The starting design was a nanobody that lay against a largely helical surface of its target, a bacterial CopG family transcriptional regulator. All structures and outcomes described here were computed, and no binding was measured.

Target sequence: MDQQITLTLSEAALQRASNLAGVVSRPIEKILADALEYALPDIGSEVLPAVATLSNDEVVALAQARMNAKEDAQLSELLERQQAGALTNGDRATLNNLFQAYLRLWLRQSEALAEAVKRGLRESLSSVA

Starting nanobody, numbered sequentially along the chain: QVQLVESGGGSVQAGGSLRLSCAASGYTFSTALTAWFRQAPGKGDERVAVISTLMGYTNYADSVKGRFTISQDNAKNTVYLQMNSLKPEDTALYYCASGRLSRYDPSGYNWGQGTQVTVSS

The two are predicted to dock like this:
């Protein structure tokens, strides 16, 4: 079921969307809707098992999970470029994809850490040296 | 040395409001993912809200949507949790956690010690 929302965009973002719409002869609204659908991850719409339903081994594994080392290094580099105002448009899609993978893992791991403490599999939420 | 220090807790009647602060030293929130958690007596921990200003991301637990707002002031290196329409069920130790999942940080997270919020009927 389609729903409508109203967005406020920067003048620069509207100009870029308008320019593209003119070049490809598509309505600006379609351009924006497709970009959002492409850029948004499936995290919130997917039904994931609650961490409370996982086995103890699964909870511990999630609590210890790490992002792939190559992807982590690439994400770290791109975040530094964004902080410095040096992120190129060509890097933006890559950054968004890596951030969504990081966010998905981070959210699940934080839930698993809390669950591990609740079950007595870990004594506290403190960082471990 | 990283320190996260929460403040702003206290006692309030149901329906009231509080604003919690999580201030960092030796650590910068501007490029991090930061969350507020709460631990109620006899209950497990719950992730209440998450923010990344660099990525323009926020998320809330269903139990607090519409009542709590997470925000971040990078100039003050502080993350806030505005809690409105408080209920007795919101009584908990509230603490913040921040960090990245990275091989360069094997601990995974930095956590504060928390600030107590008590909501009476």
């Amino acid at each position: 079921m389609d729903q409508q929302i109203t967005l406020t965009l920067s003048e620069a973002a509207l100009q870029r969307a308008s320019n593209l719409a003119g070049v490809v002869s598509r309505p600006i609204e379609k351009i924006l809707a497709d970009a959002l659908e492409y850029a948004l991850p499936d995290i919130g719409s997917e039904v994931l098992p609650a961490v409370a339903t996982l086995s103890n081994d699964e909870v511990v594994a999630l609590a210890q999970a790490r992002m792939n080392a190559k992807e982590d290094a690439q994400l770290s580099e791109l975040l530094e470029r964004q902080q410095a105002g040096a992120l190129t448009n060509g890097d933006r899609a890559t950054l968004n994809n890596l951030f969504q993978a990081y966010l998905r893992l981070w959210l699940r791991q934080s839930e698993a850490l809390a669950e591990a403490v609740k079950r007595g599999l870990r004594e506290s939420l403190s960082s471990v040296a | 040395q990283v320190q996260l220090v929460e403040s702003g807790g206290g006692s309030v009647q149901a329906g009231g409001s509080l604003r919690l602060s999580c201030a960092a030293s030796g650590y910068t929130f501007s490029t991090a993912l930061t969350a507020w958690f709460r631990q109620a007596p006899g209950k497990g921990d719950e992730r209440v809200a998450v923010i990344s200003t660099l990525m323009g991301y926020t998320n809330y637990a269903d139990s607090v949507k519409g009542r709590f707002t997470i925000s971040q002031d990078n100039a003050k290196n502080t993350v806030y949790l505005q809690m409105n329409s408080l209920k007795p069920e919101d009584t908990a130790l509230y603490y913040c956690a921040s960090g990245r999942l990275s091989r360069y940080d094997p601990s995974g997270y930095n956590w504060g010690q928390g600030t107590q919020v008590t909501v009476s009927s």

The binder's CDR1 covered target Trp106, its CDR2 rested against target Leu79 and Phe99, and its CDR3 reached target Tyr102 and Leu113. The framework also took part, with Arg47 forming a salt bridge to target Glu111.

The first trial, L101T in CDR3, came out ahead in the prediction and was kept. Leucine had rested against target Tyr102, whereas threonine had no steady partner. The binder shifted, bringing its Thr31 against target Leu79 and its Leu33 against target Phe99 while giving up other contacts. The smaller side chain may have allowed a better overall seating.

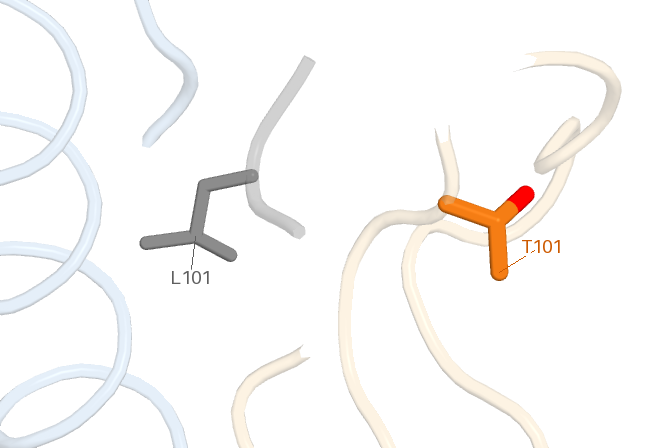
L101T is shown with the old binder laid onto the new pose, the old side chain gray and the new one orange; target residues, blue in close-ups, are too distant to be drawn. The close-ups each come from a single predicted structure, whose polar contacts are dashed; the text goes by what most predictions agree on, which may be fewer bonds.

Y57L, in CDR2, was predicted to be very harmful. Tyrosine had lain against target Ile43, Leu103 and Leu107, and with leucine the binder could not be placed reliably. The broad ring may have been needed to span this hydrophobic patch.

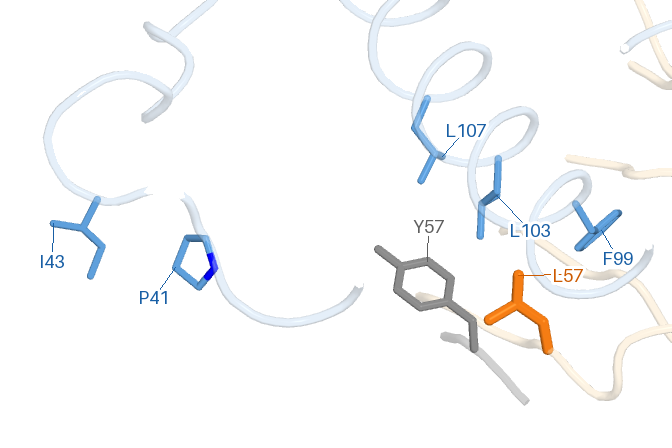
Y57L is shown with target Pro41, Ile43, Phe99, Leu103 and Leu107.

The CDR3 mutation R103G came out level with the best design so far and was not kept. A salt bridge to target Glu80 gave way to a hydrogen bond from the glycine backbone to target Ser76, and binder Tyr104 met target Asp72. These gains may have offset the lost charge pair.

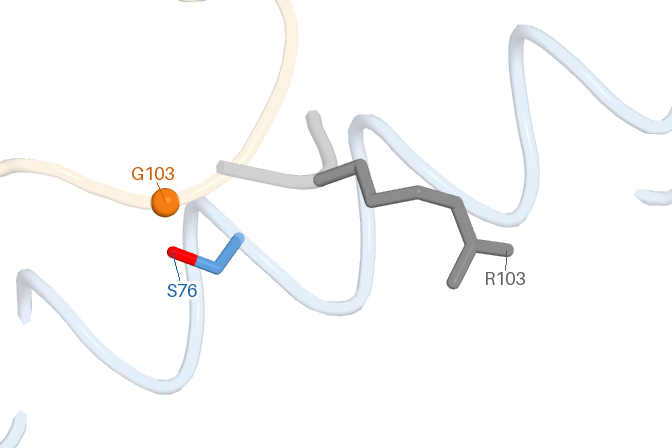
R103G is shown with target Ser76, the old binder laid onto the new pose.

T101P was predicted to be harmless but no improvement, so threonine stayed. Unlike threonine, proline nestled against target Leu75, Leu79 and Tyr102, and its backbone bonded to target Ser76. However, binder Arg47 and Val50 lost contacts around target Leu107, so the local gain may have been paid for elsewhere.

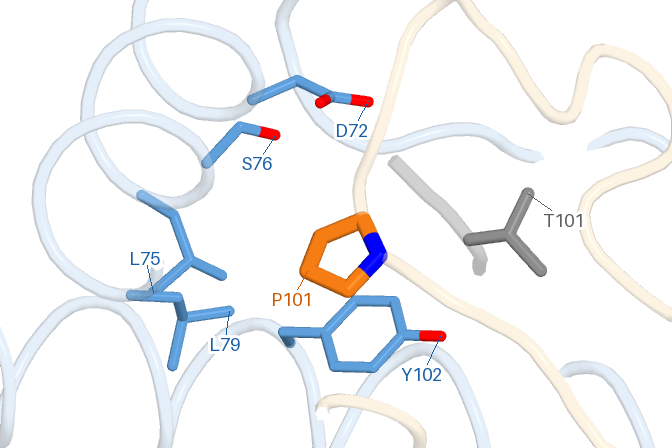
T101P is shown with target Asp72, Leu75, Ser76, Leu79 and Tyr102, the old binder laid onto the new pose.

Pairing T101P with Y109F, also in CDR3, put the design ahead in the prediction, and both were carried forward. In a shifted pose, proline gave position 101 contacts with target Leu75 and Leu79. Phenylalanine kept tyrosine's packing against target Trp106, Gln109, Ser110 and Leu113 but lost its hydrogen bonds to target Gln109 and the Ser110 backbone. Because T101P alone had been neutral, removing the hydroxyl appeared to help, at least alongside proline, perhaps by letting the ring settle free of hydrogen-bond geometry.

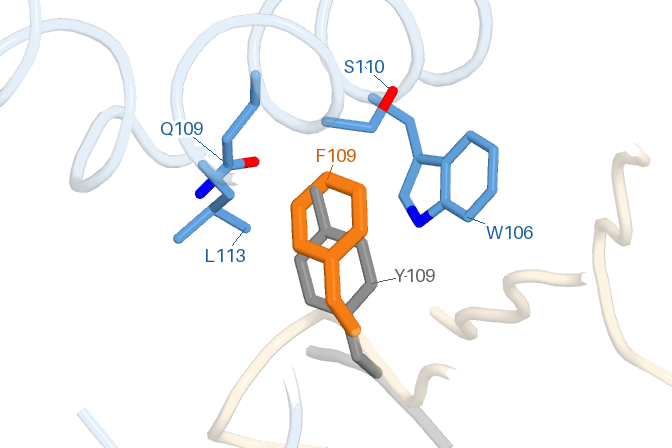
Y109F is shown with target Trp106, Gln109, Ser110 and Leu113.

G99K, in CDR3, was predicted to be helpful and joined the best design so far. Glycine had only grazed target Tyr102 and Trp106. Lysine made backbone hydrogen bonds to both and lay against the tryptophan, while binder Pro101 reached target Tyr102. The lysine formed no salt bridge, so the benefit probably came from its long aliphatic stem and the loop's conformation.

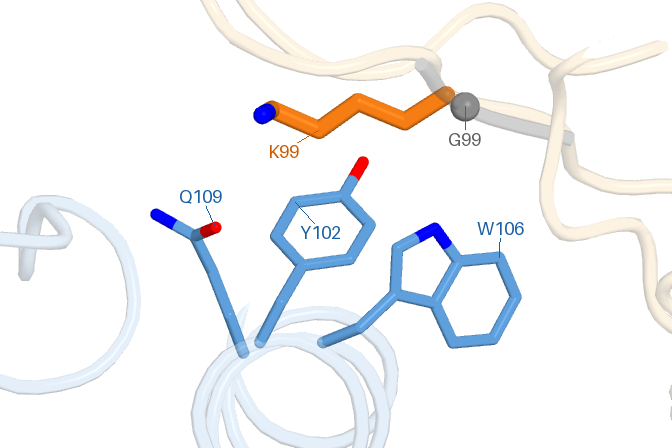
G99K is shown with target Tyr102, Trp106 and Gln109.

With the CDR3 pair P101L and S107N, the design fell far behind in the prediction. Leucine exchanged proline's contact with target Leu75 for one with Phe99. Serine had brushed target Val128, whereas asparagine leaned on target Ser127. Binder Lys99 lost its backbone bond to target Tyr102. Extra bulk at position 101 may have displaced the loop, but the two mutations were not separated.

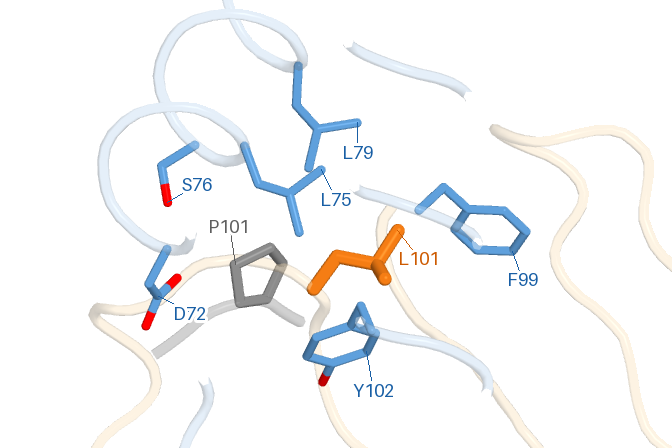
P101L is shown with target Asp72, Leu75, Ser76, Leu79, Phe99 and Tyr102.

K99H was predicted to be strongly harmful. Histidine added packing and a side-chain hydrogen bond at target Tyr102 but lacked lysine's backbone bond to target Trp106. Binder Leu33 also parted from target Phe99, and binder Tyr104 lost its hydrogen bond to target Glu80. The rigid ring may have satisfied itself at its neighbours' expense.

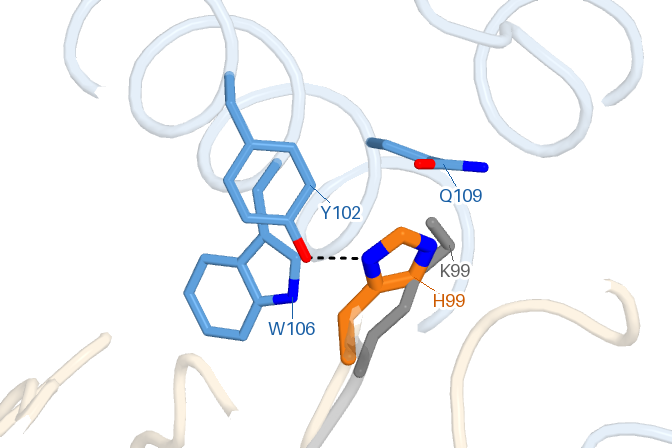
K99H is shown with target Tyr102, Trp106 and Gln109.

The next trial, P101Y, came out far behind in the prediction. Like leucine, tyrosine kept target Leu79 and Tyr102 but traded Leu75 for Phe99. Binder Lys99 lost its backbone bond to target Trp106. This single mutation strengthened the inference that position 101 suited a compact residue.

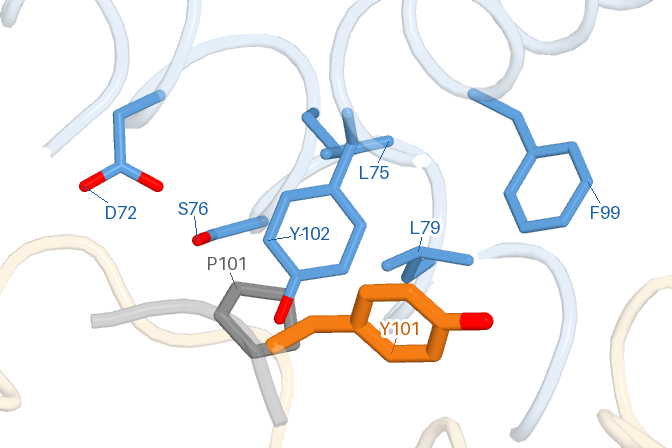
P101Y is shown with target Asp72, Leu75, Ser76, Leu79, Phe99 and Tyr102.

Together, S52A in CDR2 and Y104F in CDR3 were predicted to be harmful. Alanine sat against target Phe99, which serine had hardly reached. Phenylalanine stayed on target Ser76 and Glu80 but could not make tyrosine's hydrogen bond to the glutamate. Binder Leu54 and Met55 both withdrew from target Leu79. This trial alone could not assign the loss to either mutation.

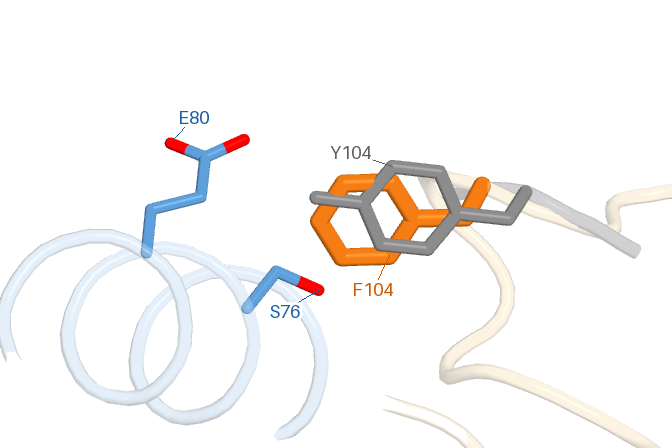
Y104F, made together with S52A, is shown with target Ser76 and Glu80.

Y104F by itself left the prediction essentially unchanged and was not adopted. The ring kept its place on target Ser76 and Glu80, and only the hydrogen bond disappeared. That bond therefore seemed dispensable, which pointed to S52A, alone or in combination, as the source of the preceding loss.

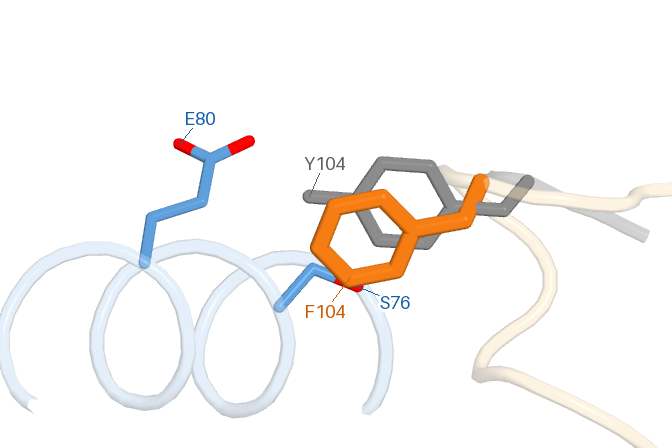
Y104F is shown with target Ser76 and Glu80.

In CDR1, L33M came out behind in the prediction. Methionine touched the same target residues as leucine, namely Phe99, Tyr102, Leu103 and Trp106, so its own contacts did not explain the result. Binder Lys99 and Arg103 lost backbone bonds to target Trp106 and Asp72, respectively, suggesting that the longer chain disturbed CDR3.

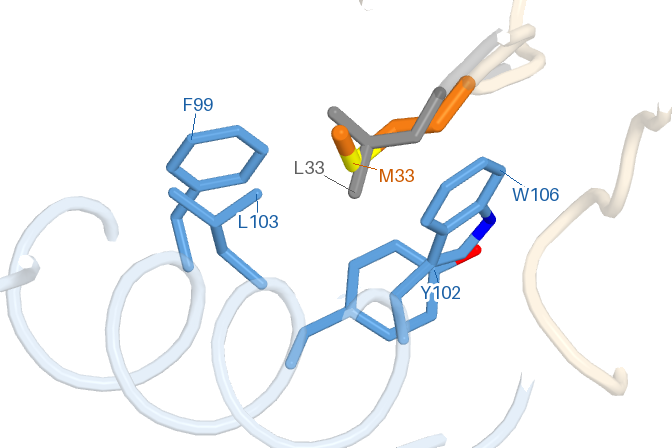
L33M is shown with target Phe99, Tyr102, Leu103 and Trp106.

The CDR1 mutation T31H was predicted to be harmless, with no gain to carry forward. Threonine had only skimmed target Leu79 and Gln83, whereas histidine packed against the first and hydrogen-bonded to the second. Binder Ser30 lost its own bond to that glutamine, so one interaction may simply have replaced another.

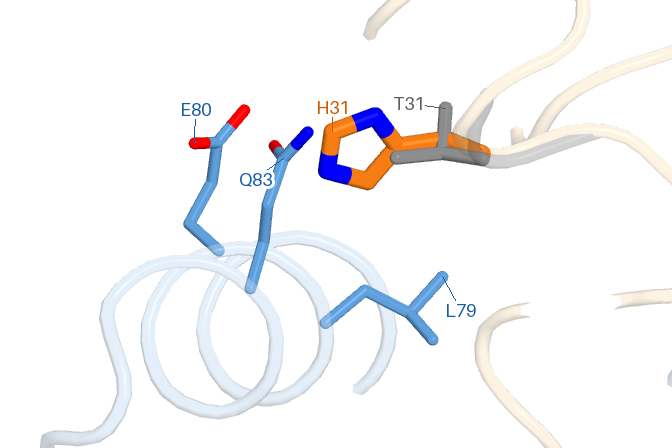
T31H is shown with target Leu79, Glu80 and Gln83.

F109L left the design far behind in the prediction. Leucine retained target Trp106 but no longer reached target Gln109, Ser110 or Leu113, and binder Lys99 lost its backbone bonds to the target. Hydrophobicity apparently did not suffice without the reach of a flat ring.

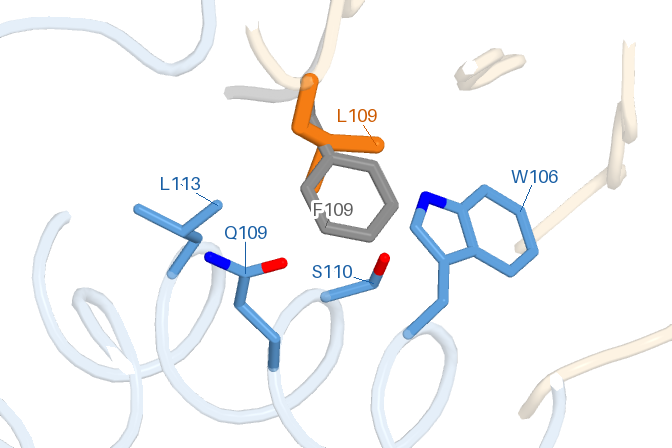
F109L is shown with target Trp106, Gln109, Ser110 and Leu113.

For L33D, the predicted harm was large. Aspartate stayed against target Phe99 and Trp106 but lost leucine's contacts with target Tyr102 and Leu103. A short, charged side chain probably filled this hydrophobic patch poorly and was costly to remove from water.

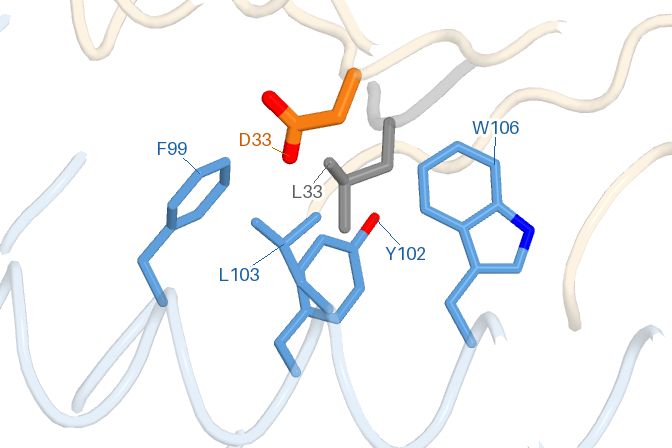
L33D is shown with target Phe99, Tyr102, Leu103 and Trp106.

A97Q and K99T, combined in CDR3, came out far behind in the prediction. Glutamine pressed against target Trp106, which alanine had scarcely met. Threonine, like histidine earlier, packed against target Tyr102 and Trp106 and hydrogen-bonded to the tyrosine, but lysine's backbone bonds were gone. Their loss or crowding by the glutamine could have been responsible.

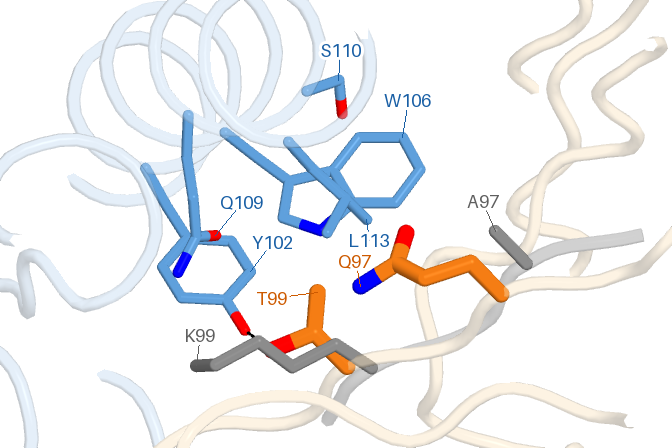
K99T and A97Q are shown with target Tyr102, Trp106, Gln109, Ser110 and Leu113.

The best design overall carried G99K, L101P and Y109F. It came out far ahead of the start in the prediction, with moderate confidence in its modelled interface.

Final sequence: QVQLVESGGGSVQAGGSLRLSCAASGYTFSTALTAWFRQAPGKGDERVAVISTLMGYTNYADSVKGRFTISQDNAKNTVYLQMNSLKPEDTALYYCASKRPSRYDPSGFNWGQGTQVTVSS

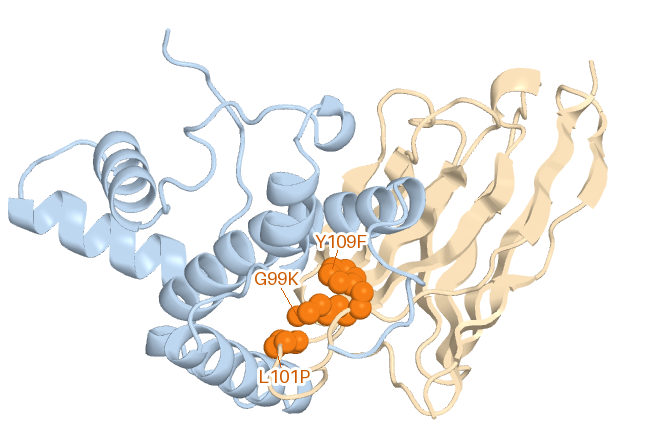
The final complex is shown with the target pale blue, the binder pale orange and the side chains changed by G99K, L101P and Y109F as orange spheres.

The predictions favored a binder that closely covered the target helix bearing Phe99, Tyr102, Leu103, Trp106 and Leu113. On the binder, this meant leucine at 33, tyrosine at 57, phenylalanine at 109, and lysine at 99 with its backbone bonded to the target's aromatic pair. Binder position 101 did best with a compact residue, such as proline against target Leu75 and Leu79, while positions 31, 103 and 104 tolerated the substitutions tried. The predictions disfavored bulk at 101, aspartate or methionine at 33, leucine in place of the rings at 57 and 109, and histidine at 99, with a less certain warning against alanine at 52. New contacts at a mutated position often brought no predicted gain when others were lost elsewhere.